The surface this binder covered on the periplasmic mercury ion-binding protein from Pseudomonadota was a mixed one: a polar strand running into a loop, a neighbouring stretch built around a proline, and the end of a helix carrying a glutamate. The binder was an antibody Fv, with heavy (HC) and light (LC) chains. All structures and effects on binding described here were computed rather than measured.

Target sequence: MRKLLIAALAALPLAALAATPKTVTLEVQNMTCKLCPITVKKSLEKVPGVNAVEVDFDKKTATVTYDPDKAQPEALTEATTNAGYPSAVQK

Starting Fv: VH: QVQLVQSGAEVKKPGASVKVSCKAFGYTFTKHWMHWVRQAPGQGLEWVGWINPYNGPTRYAQKFQGRVTMTRDTSISTAYMELSRLRSDDTAVYYCARLSVGYGFALDSWGQGTMVTVSS VL: DIQMTQSPSSVSASVGDRVTIACQASQYINNYLNWYQQRPGKAPQLLIYKTSTLQSGVPSRFSGSGSGTDFTLTINSLQPEDFATYYCQQSVSTPETFGGGTKLEIK

The two are predicted to dock like this:
Amino acid sequence: MRKLLIAALAALPLAALAATPKTVTLEVQNMTCKLCPITVKKSLEKVPGVNAVEVDFDKKTATVTYDPDKAQPEALTEATTNAGYPSAVQK
Amino acid sequence: QVQLVQSGAEVKKPGASVKVSCKAFGYTFTKHWMHWVRQAPGQGLEWVGWINPYNGPTRYAQKFQGRVTMTRDTSISTAYMELSRLRSDDTAVYYCARLSVGYGFALDSWGQGTMVTVSS
Amino acid sequence: DIQMTQSPSSVSASVGDRVTIACQASQYINNYLNWYQQRPGKAPQLLIYKTSTLQSGVPSRFSGSGSGTDFTLTINSLQPEDFATYYCQQSVSTPETFGGGTKLEIK
Repeated sequence: MRKLLIAALAALPLAALAATPKTVTLEVQNMTCKLCPITVKKSLEKVPGVNAVEVDFDKKTATVTYDPDKAQPEALTEATTNAGYPSAVQK
Repeated sequence: QVQLVQSGAEVKKPGASVKVSCKAFGYTFTKHWMHWVRQAPGQGLEWVGWINPYNGPTRYAQKFQGRVTMTRDTSISTAYMELSRLRSDDTAVYYCARLSVGYGFALDSWGQGTMVTVSS
Repeated sequence: DIQMTQSPSSVSASVGDRVTIACQASQYINNYLNWYQQRPGKAPQLLIYKTSTLQSGVPSRFSGSGSGTDFTLTINSLQPEDFATYYCQQSVSTPETFGGGTKLEIK
């Protein structure tokens, strides 16, 4: 019985060391149609490491939550650009 | 240092075609859209279209639809614009210009221009 | 398509003067408004992007302002090299349309 408690405690601290997701907002060109946000979102969701995408049509932005160990902002802007929507990281 | 070098001036008769080249230096050619803008003598700037050199998609201004073709050769970092069925009001300087990857989606680098003269 | 209306079409001014050039969009473009300078016989050059941000190497006597549909380029204390044609351009979407231009001439 005492050996099972030690194994359980050791597993919990390792799970707490997982990388923290990052969030970046992209400015997006050419997002002028009602269906354009769907294409922008889908292009970003294809990038490995993307966890969530929120597109704001009125502000012409896409906010991306991603795993920084798997994706970098350059891969995000390339994905929308190659789908017909040039983008850049918002300052 | 970013540079766009265009082909030399052309003199054409009405009904002919012209193909202008734009060779890119000092950056990764496939990472920036290329725009084409023309300017008739004494007139303003008129947008012609763009090409994404990564995968080849294009968009043209409506007035050029069916007469303009934009292509590229990624092996030599060169964009092309071909305008067919030329008429006298196509006489202009044709510029290639690079879309910035960044702030404002501005055209941050321009070729020197290619004068195309269409005359009888 | 978004039309860009630029005024005046030409202006005569003296070295040291202050000049203001207006640009109006036919619909909301947020702050995606760029300014280009074209000297005679030369290609256009980016001057200001995103309404008010000076391109690297542009003197501080140039400034841009506005939002939405109404934008202004201001040149304080004109220098001889500033006599050129100026174009505004919207970059919210294609076609990326230009204003008609403002030719700034020496008086």

Numbering is sequential along each chain and follows no antibody scheme. Each step was made on the best design up to that point, the current lead, and compared with it.

The first step combined HC Asn55Gln with LC Ser91Val, and binding was expected to fall sharply. HC Asn55, in CDR-H2, had only grazed target Asn82, while LC Ser91, in CDR-L3, had hydrogen bonded through its backbone to target Gln29. The variant could not be placed reliably on the target, so its contacts were unknown. Both new side chains were larger, which made crowding plausible, but the loss could not be assigned to either one. The starting Fv remained the current lead.

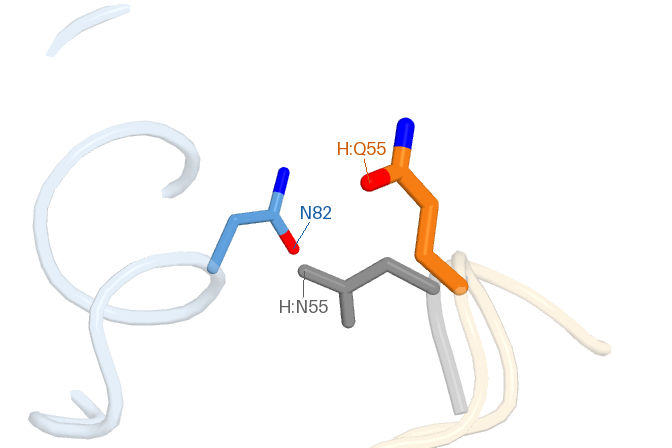
HC Asn55Gln beside target Asn82, superimposed on the earlier design's pose, with the old side chain in gray, the new one in orange and the target in blue. Only one of the repeated predictions is pictured each time, with dashes for its possible hydrogen bonds; the text follows the consensus of the predictions, so the two can differ.

With HC Phe105Tyr and LC Val92Lys, the Fv was predicted to perform far worse than the current lead. HC Phe105, in CDR-H3, had nestled among target Glu27, Val28, Gln29, Pro86 and Ser87, and LC Val92 had shared a backbone-to-backbone hydrogen bond with target Asn30. No dependable binding geometry emerged for the variant. The added hydroxyl may have been hard to accommodate, or the lysine may have been repelled by nearby target Lys60. Neither change was kept.

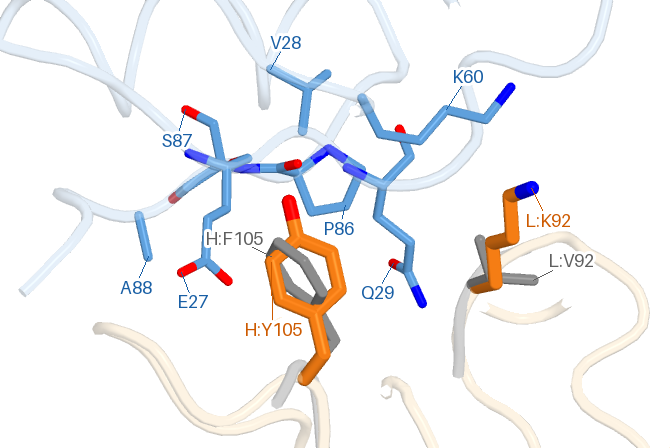
HC Phe105Tyr and LC Val92Lys, superimposed on the earlier design's pose, with target Glu27 to Gln29, Lys60 and Pro86 to Ala88.

HC Tyr54Glu, on its own, made the Fv a much weaker binder in the prediction. This CDR-H2 tyrosine had rested against target Asn82, and with glutamate there the model found no convincing complex. The change removed a broad ring and put a negative charge near the helix bearing target Glu78, so lost packing and repulsion could both have contributed. The tyrosine stayed.

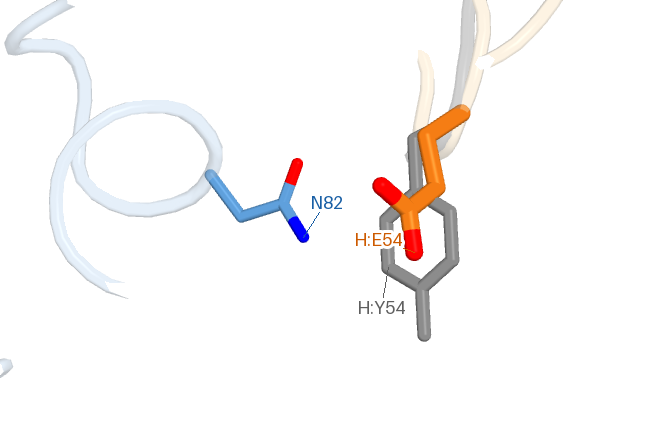
HC Tyr54Glu next to target Asn82, overlaid on the earlier design's pose.

The predicted affinity of HC Trp33Phe with HC Tyr103Ser trailed that of the current lead by a wide margin. HC Trp33, in CDR-H1, had lain across target Thr81, Gly84 and Pro86, and the smaller phenylalanine no longer reached Gly84. HC Tyr103, in CDR-H3, had just brushed target Lys91, whereas serine made no consistent contact. The salt bridge from HC Lys31 to target Glu78 also disappeared. A looser hold on the helix end was a reasonable reading, although the two changes were not separated, and both were dropped.

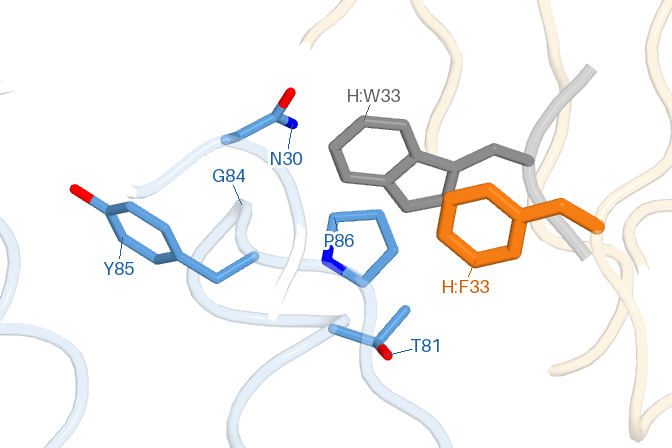
HC Trp33Phe with target Asn30, Thr81, Gly84, Tyr85 and Pro86.

Weaker binding was computed for the next pair, HC Lys31Arg and HC Tyr54Arg. The salt bridge to target Glu78 changed hands: HC Arg31 lost steady contact with the target, and HC Arg54 took over the glutamate. Gone were the tyrosine's packing against target Asn82 and, farther away, the hydrogen bond from LC Tyr32 to target Glu27. Moving the ion pair apparently did not make up for those losses, and the current lead stood.

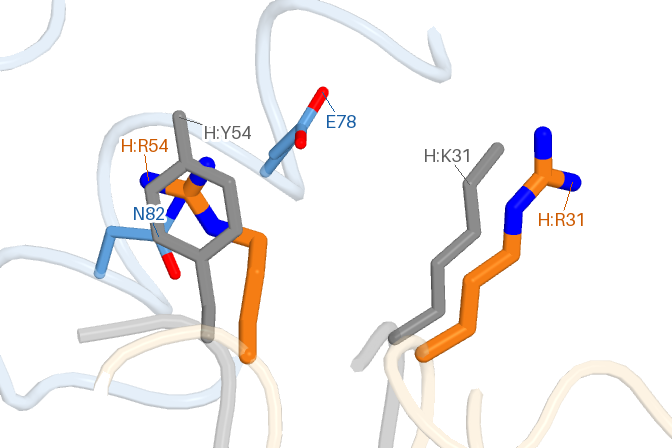
HC Tyr54Arg and HC Lys31Arg with target Glu78 and Asn82.

For the HC Phe105Gly variant, modelled affinity was far lower than for the current lead. The phenyl ring had spanned the target's Glu27 to Gln29 stretch and its Pro86 and Ser87, and without it no trustworthy pose was found. Glycine probably left a hole in the middle of the interface, and may also have made CDR-H3 more flexible. The change was discarded.

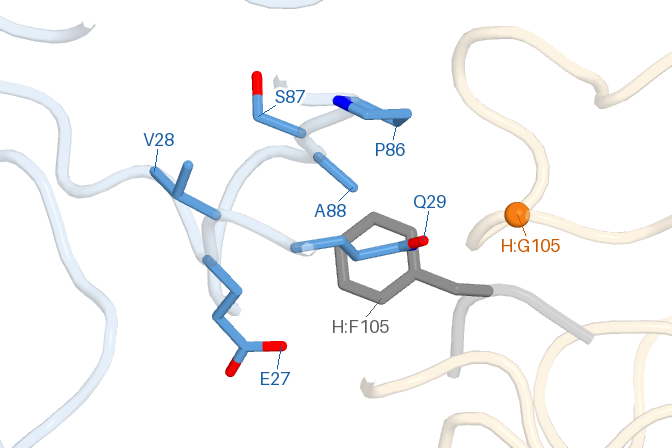
HC Phe105Gly among target Glu27, Val28, Gln29, Pro86, Ser87 and Ala88.

For LC Tyr32Glu, the model expected binding to drop steeply. The tyrosine, in CDR-L1, had both leaned on target Glu27 and hydrogen bonded to it. The variant's position on the target was uncertain, but the likely trouble was that a carboxylate now faced another carboxylate, with neither a ring nor a donor to offer. This change was also set aside.

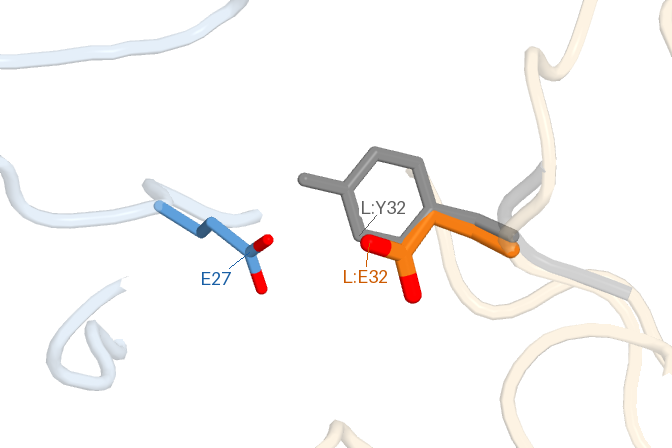
LC Tyr32Glu opposite target Glu27.

The HC Asn55Phe form performed far worse than the current lead in the calculation. The asparagine's glancing contact with target Asn82 hardly explained so large an effect, and the variant gave no reliable complex to inspect. Both replacements tried here, glutamine earlier and now phenylalanine, were bulkier, so the position may have been short of room, or asparagine may have supported the CDR-H2 turn. It was left as asparagine.

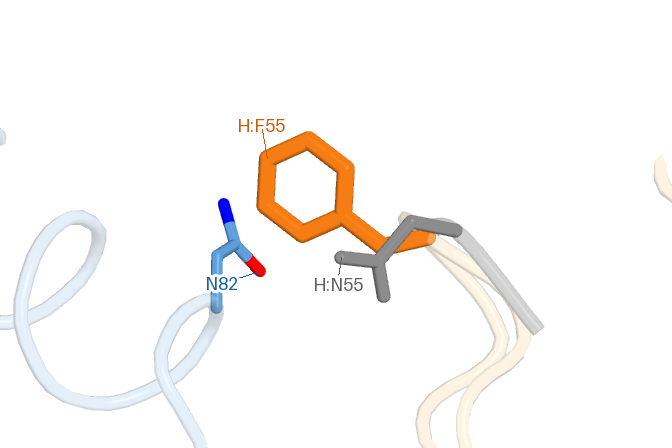
HC Asn55Phe near target Asn82, overlaid on the earlier design's pose.

LC Tyr49Phe left predicted binding about where it was. This framework position had no steady contact with the target with either side chain, so the hydroxyl seemed to matter little. With nothing gained, the starting Fv continued as the current lead.

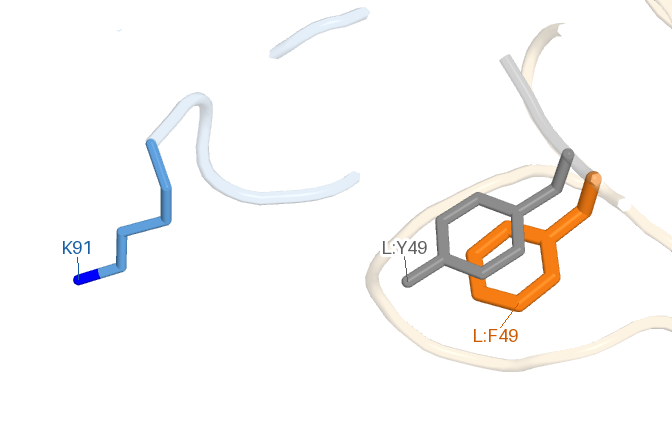
LC Tyr49Phe shown with target Lys91.

The affinity predicted for LC Val92Leu exceeded that of the current lead. The backbone-to-backbone hydrogen bond with target Asn30 was present before and after, so the contacts at this step did not explain the gain. Leucine reaches farther than valine and may have fitted better beside the aliphatic part of target Lys60. The change was carried forward, and this variant became the current lead.

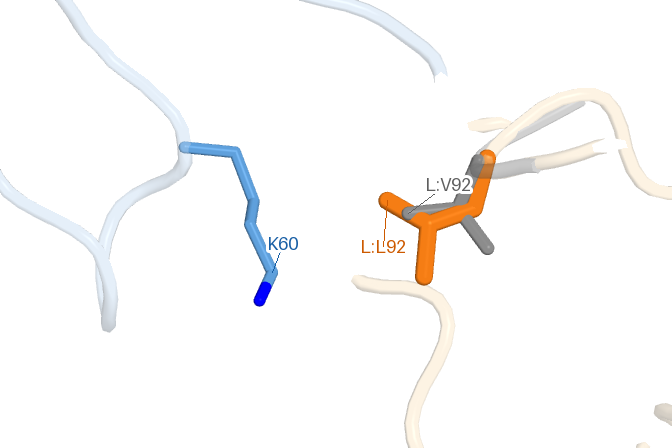
LC Val92Leu beside target Lys60.

For HC Tyr103Arg together with LC Tyr32Trp, the computed result was tighter binding. HC position 103 had no consistent target contact in either the current lead or the variant. At LC position 32, the tyrosine's hydrogen bond to target Glu27 gave way to an indole lying along target Glu27, Val28 and Gln29. Elsewhere, HC Val101 in CDR-H3 settled against target Pro86, Ser87 and Ala88, while HC Phe105 lost touch with target Val28. Broader packing probably outweighed the lost hydrogen bond, though the arginine could have helped indirectly by shifting its loop. Both changes entered the current lead.

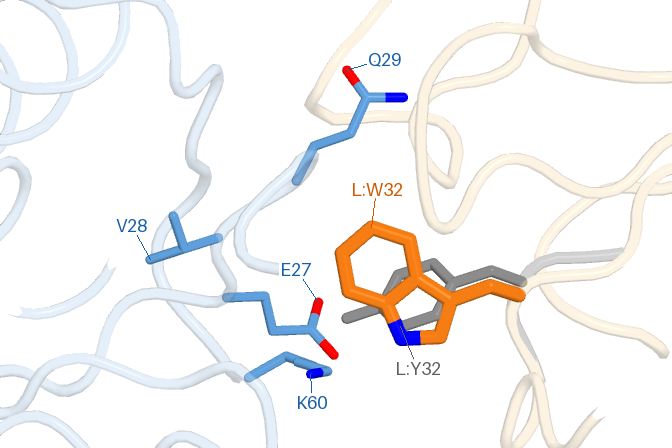
LC Tyr32Trp with target Glu27, Val28, Gln29 and Lys60.

With HC Leu99Phe, predicted affinity came out lower than that of the current lead. The leucine, in CDR-H3, had sat against target Pro86, and phenylalanine kept that contact while also reaching target Gln29. Touching more of the target therefore did not help. The rigid ring may have crowded its neighbours, though the contacts alone did not show this. Leucine was retained.

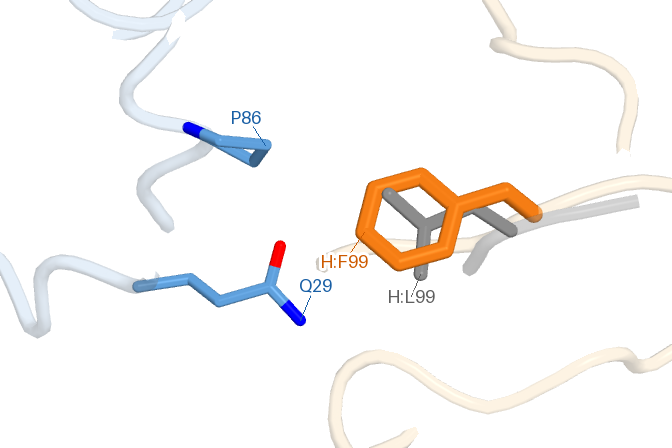
HC Leu99Phe with target Gln29 and Pro86.

For LC Glu96Thr, binding was expected to rise. The glutamate, in CDR-L3, had hydrogen bonded to target Gln29, whereas threonine made no steady target contact, so no new interaction accounted for the result. One possibility was that holding a carboxylate at the interface cost more in lost hydration than its hydrogen bond repaid. The change joined those already in the current lead.

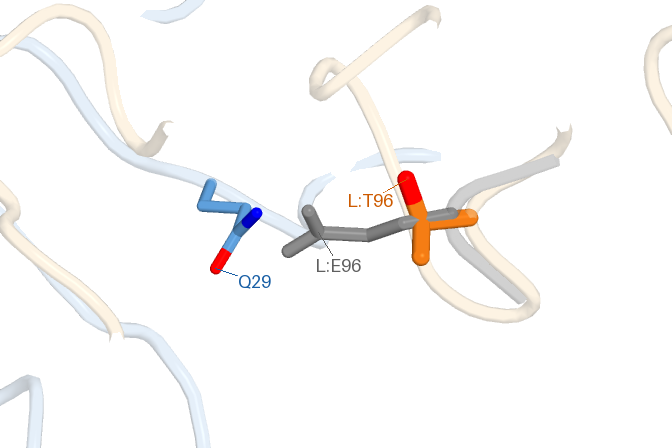
LC Glu96Thr near target Gln29.

The form carrying HC Trp33Phe and HC Val101Lys was modelled as binding far worse than the current lead. This time phenylalanine kept the tryptophan's contacts with target Thr81, Gly84 and Pro86. The lysine, however, only skimmed target Ala88, where valine had fitted against Pro86, Ser87 and Ala88. A long, charged side chain seemed a poor match for that patch, but HC Trp33Phe had now appeared in two large predicted losses and could not be cleared. Neither change was adopted.

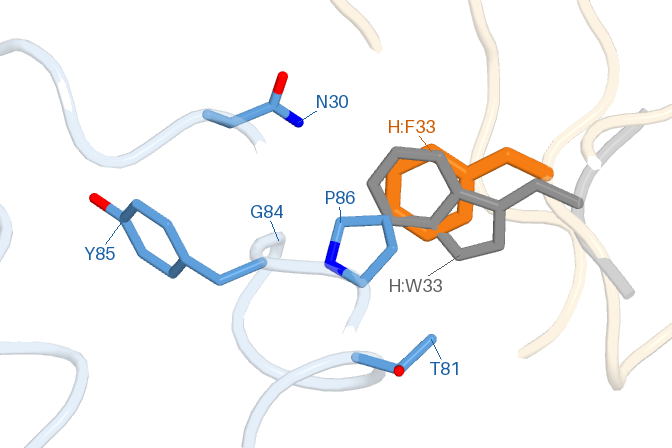
HC Trp33Phe amid target Asn30, Thr81, Gly84, Tyr85 and Pro86.

HC Phe105Tyr with LC Ser91Gly rendered the Fv a much weaker predicted binder. The tyrosine hydrogen bonded to the backbone of target Glu27 instead of packing against that residue, and still met target Gln29, Pro86 and Ser87. Glycine preserved the backbone hydrogen bond to target Gln29. Yet HC Lys31 lost its salt bridge to target Glu78, and LC Trp32 came away from target Gln29. The hydroxyl, a more flexible CDR-L3 or both may have shifted how the Fv sat. The current lead was unchanged.

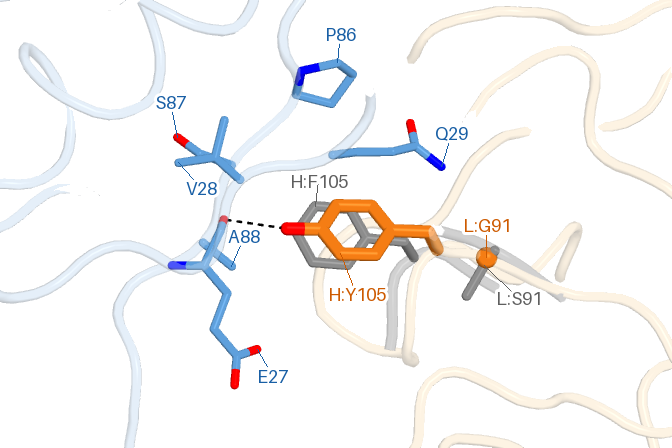
HC Phe105Tyr and LC Ser91Gly with target Glu27 to Gln29 and Pro86 to Ala88.

The computed affinity of LC Thr94Val fell far short of the current lead's. This CDR-L3 threonine had hydrogen bonded to target Asn30 through both its backbone and its side chain. Valine kept the backbone bond, but its side chain could only rest against the asparagine. Because the two residues are almost the same shape, the missing hydroxyl was the likeliest cause, and threonine stayed.

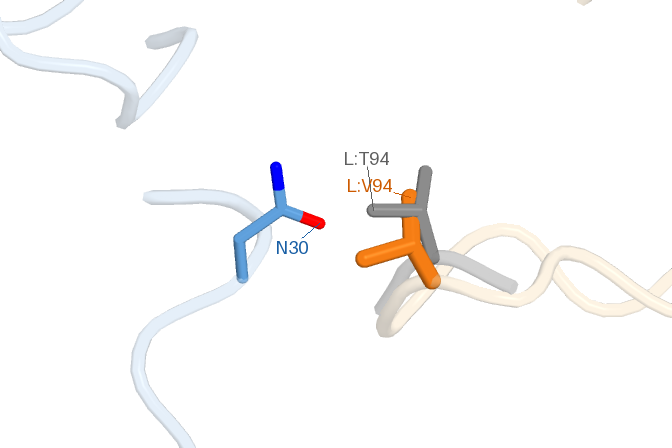
LC Thr94Val beside target Asn30.

The best design overall carried HC Tyr103Arg, LC Tyr32Trp, LC Val92Leu and LC Glu96Thr. It was predicted to bind far better than the starting Fv, and its interface was modelled with confidence.

Final Fv: VH: QVQLVQSGAEVKKPGASVKVSCKAFGYTFTKHWMHWVRQAPGQGLEWVGWINPYNGPTRYAQKFQGRVTMTRDTSISTAYMELSRLRSDDTAVYYCARLSVGRGFALDSWGQGTMVTVSS VL: DIQMTQSPSSVSASVGDRVTIACQASQYINNWLNWYQQRPGKAPQLLIYKTSTLQSGVPSRFSGSGSGTDFTLTINSLQPEDFATYYCQQSLSTPTTFGGGTKLEIK

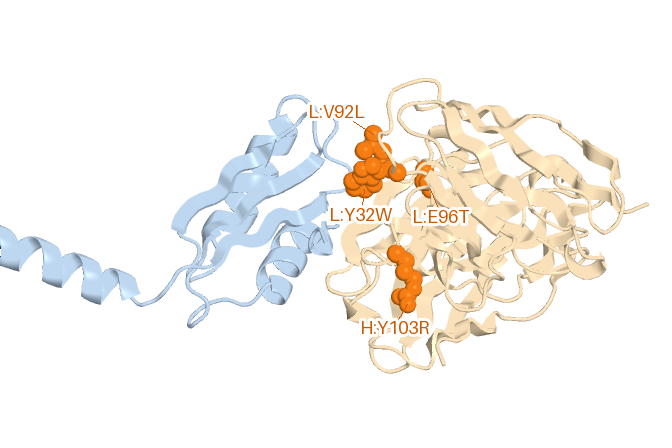
The whole final complex, with the target in pale blue, the binder in pale orange and the side chains that differ from the start as orange spheres.

Taken together, the predictions favored a closely fitted hydrophobic cluster around target Pro86, made of tryptophan at HC 33, leucine at HC 99, valine at HC 101 and phenylalanine at HC 105. Removing the ring at HC 105 or adding one at HC 99 lowered predicted binding. Phenylalanine at HC 33, lysine at HC 101 and tyrosine at HC 105 also looked unfavorable, though each was tried only alongside another change.

Along the target's Glu27 to Asn30 stretch, the preferred design had a broad aromatic at LC 32, accompanied by arginine at HC 103, and a salt bridge from LC Lys50 to target Glu27. CDR-L3 supplied backbone hydrogen bonds from LC 91, 92 and 94, and did best with a leucine at LC 92, which lay against target Lys60 in the final model, a hydroxyl at LC 94 and a small neutral residue at LC 96. At the helix, the favored arrangement paired HC Lys31 with target Glu78, set HC Asn52 and HC Tyr54 against target Asn82, and kept HC 55 small. The predictions argued most clearly against acidic residues at LC 32 or HC 54, near the target's own glutamates, and against bulk at HC 55 or the loss of the HC 105 ring or the LC 94 hydroxyl.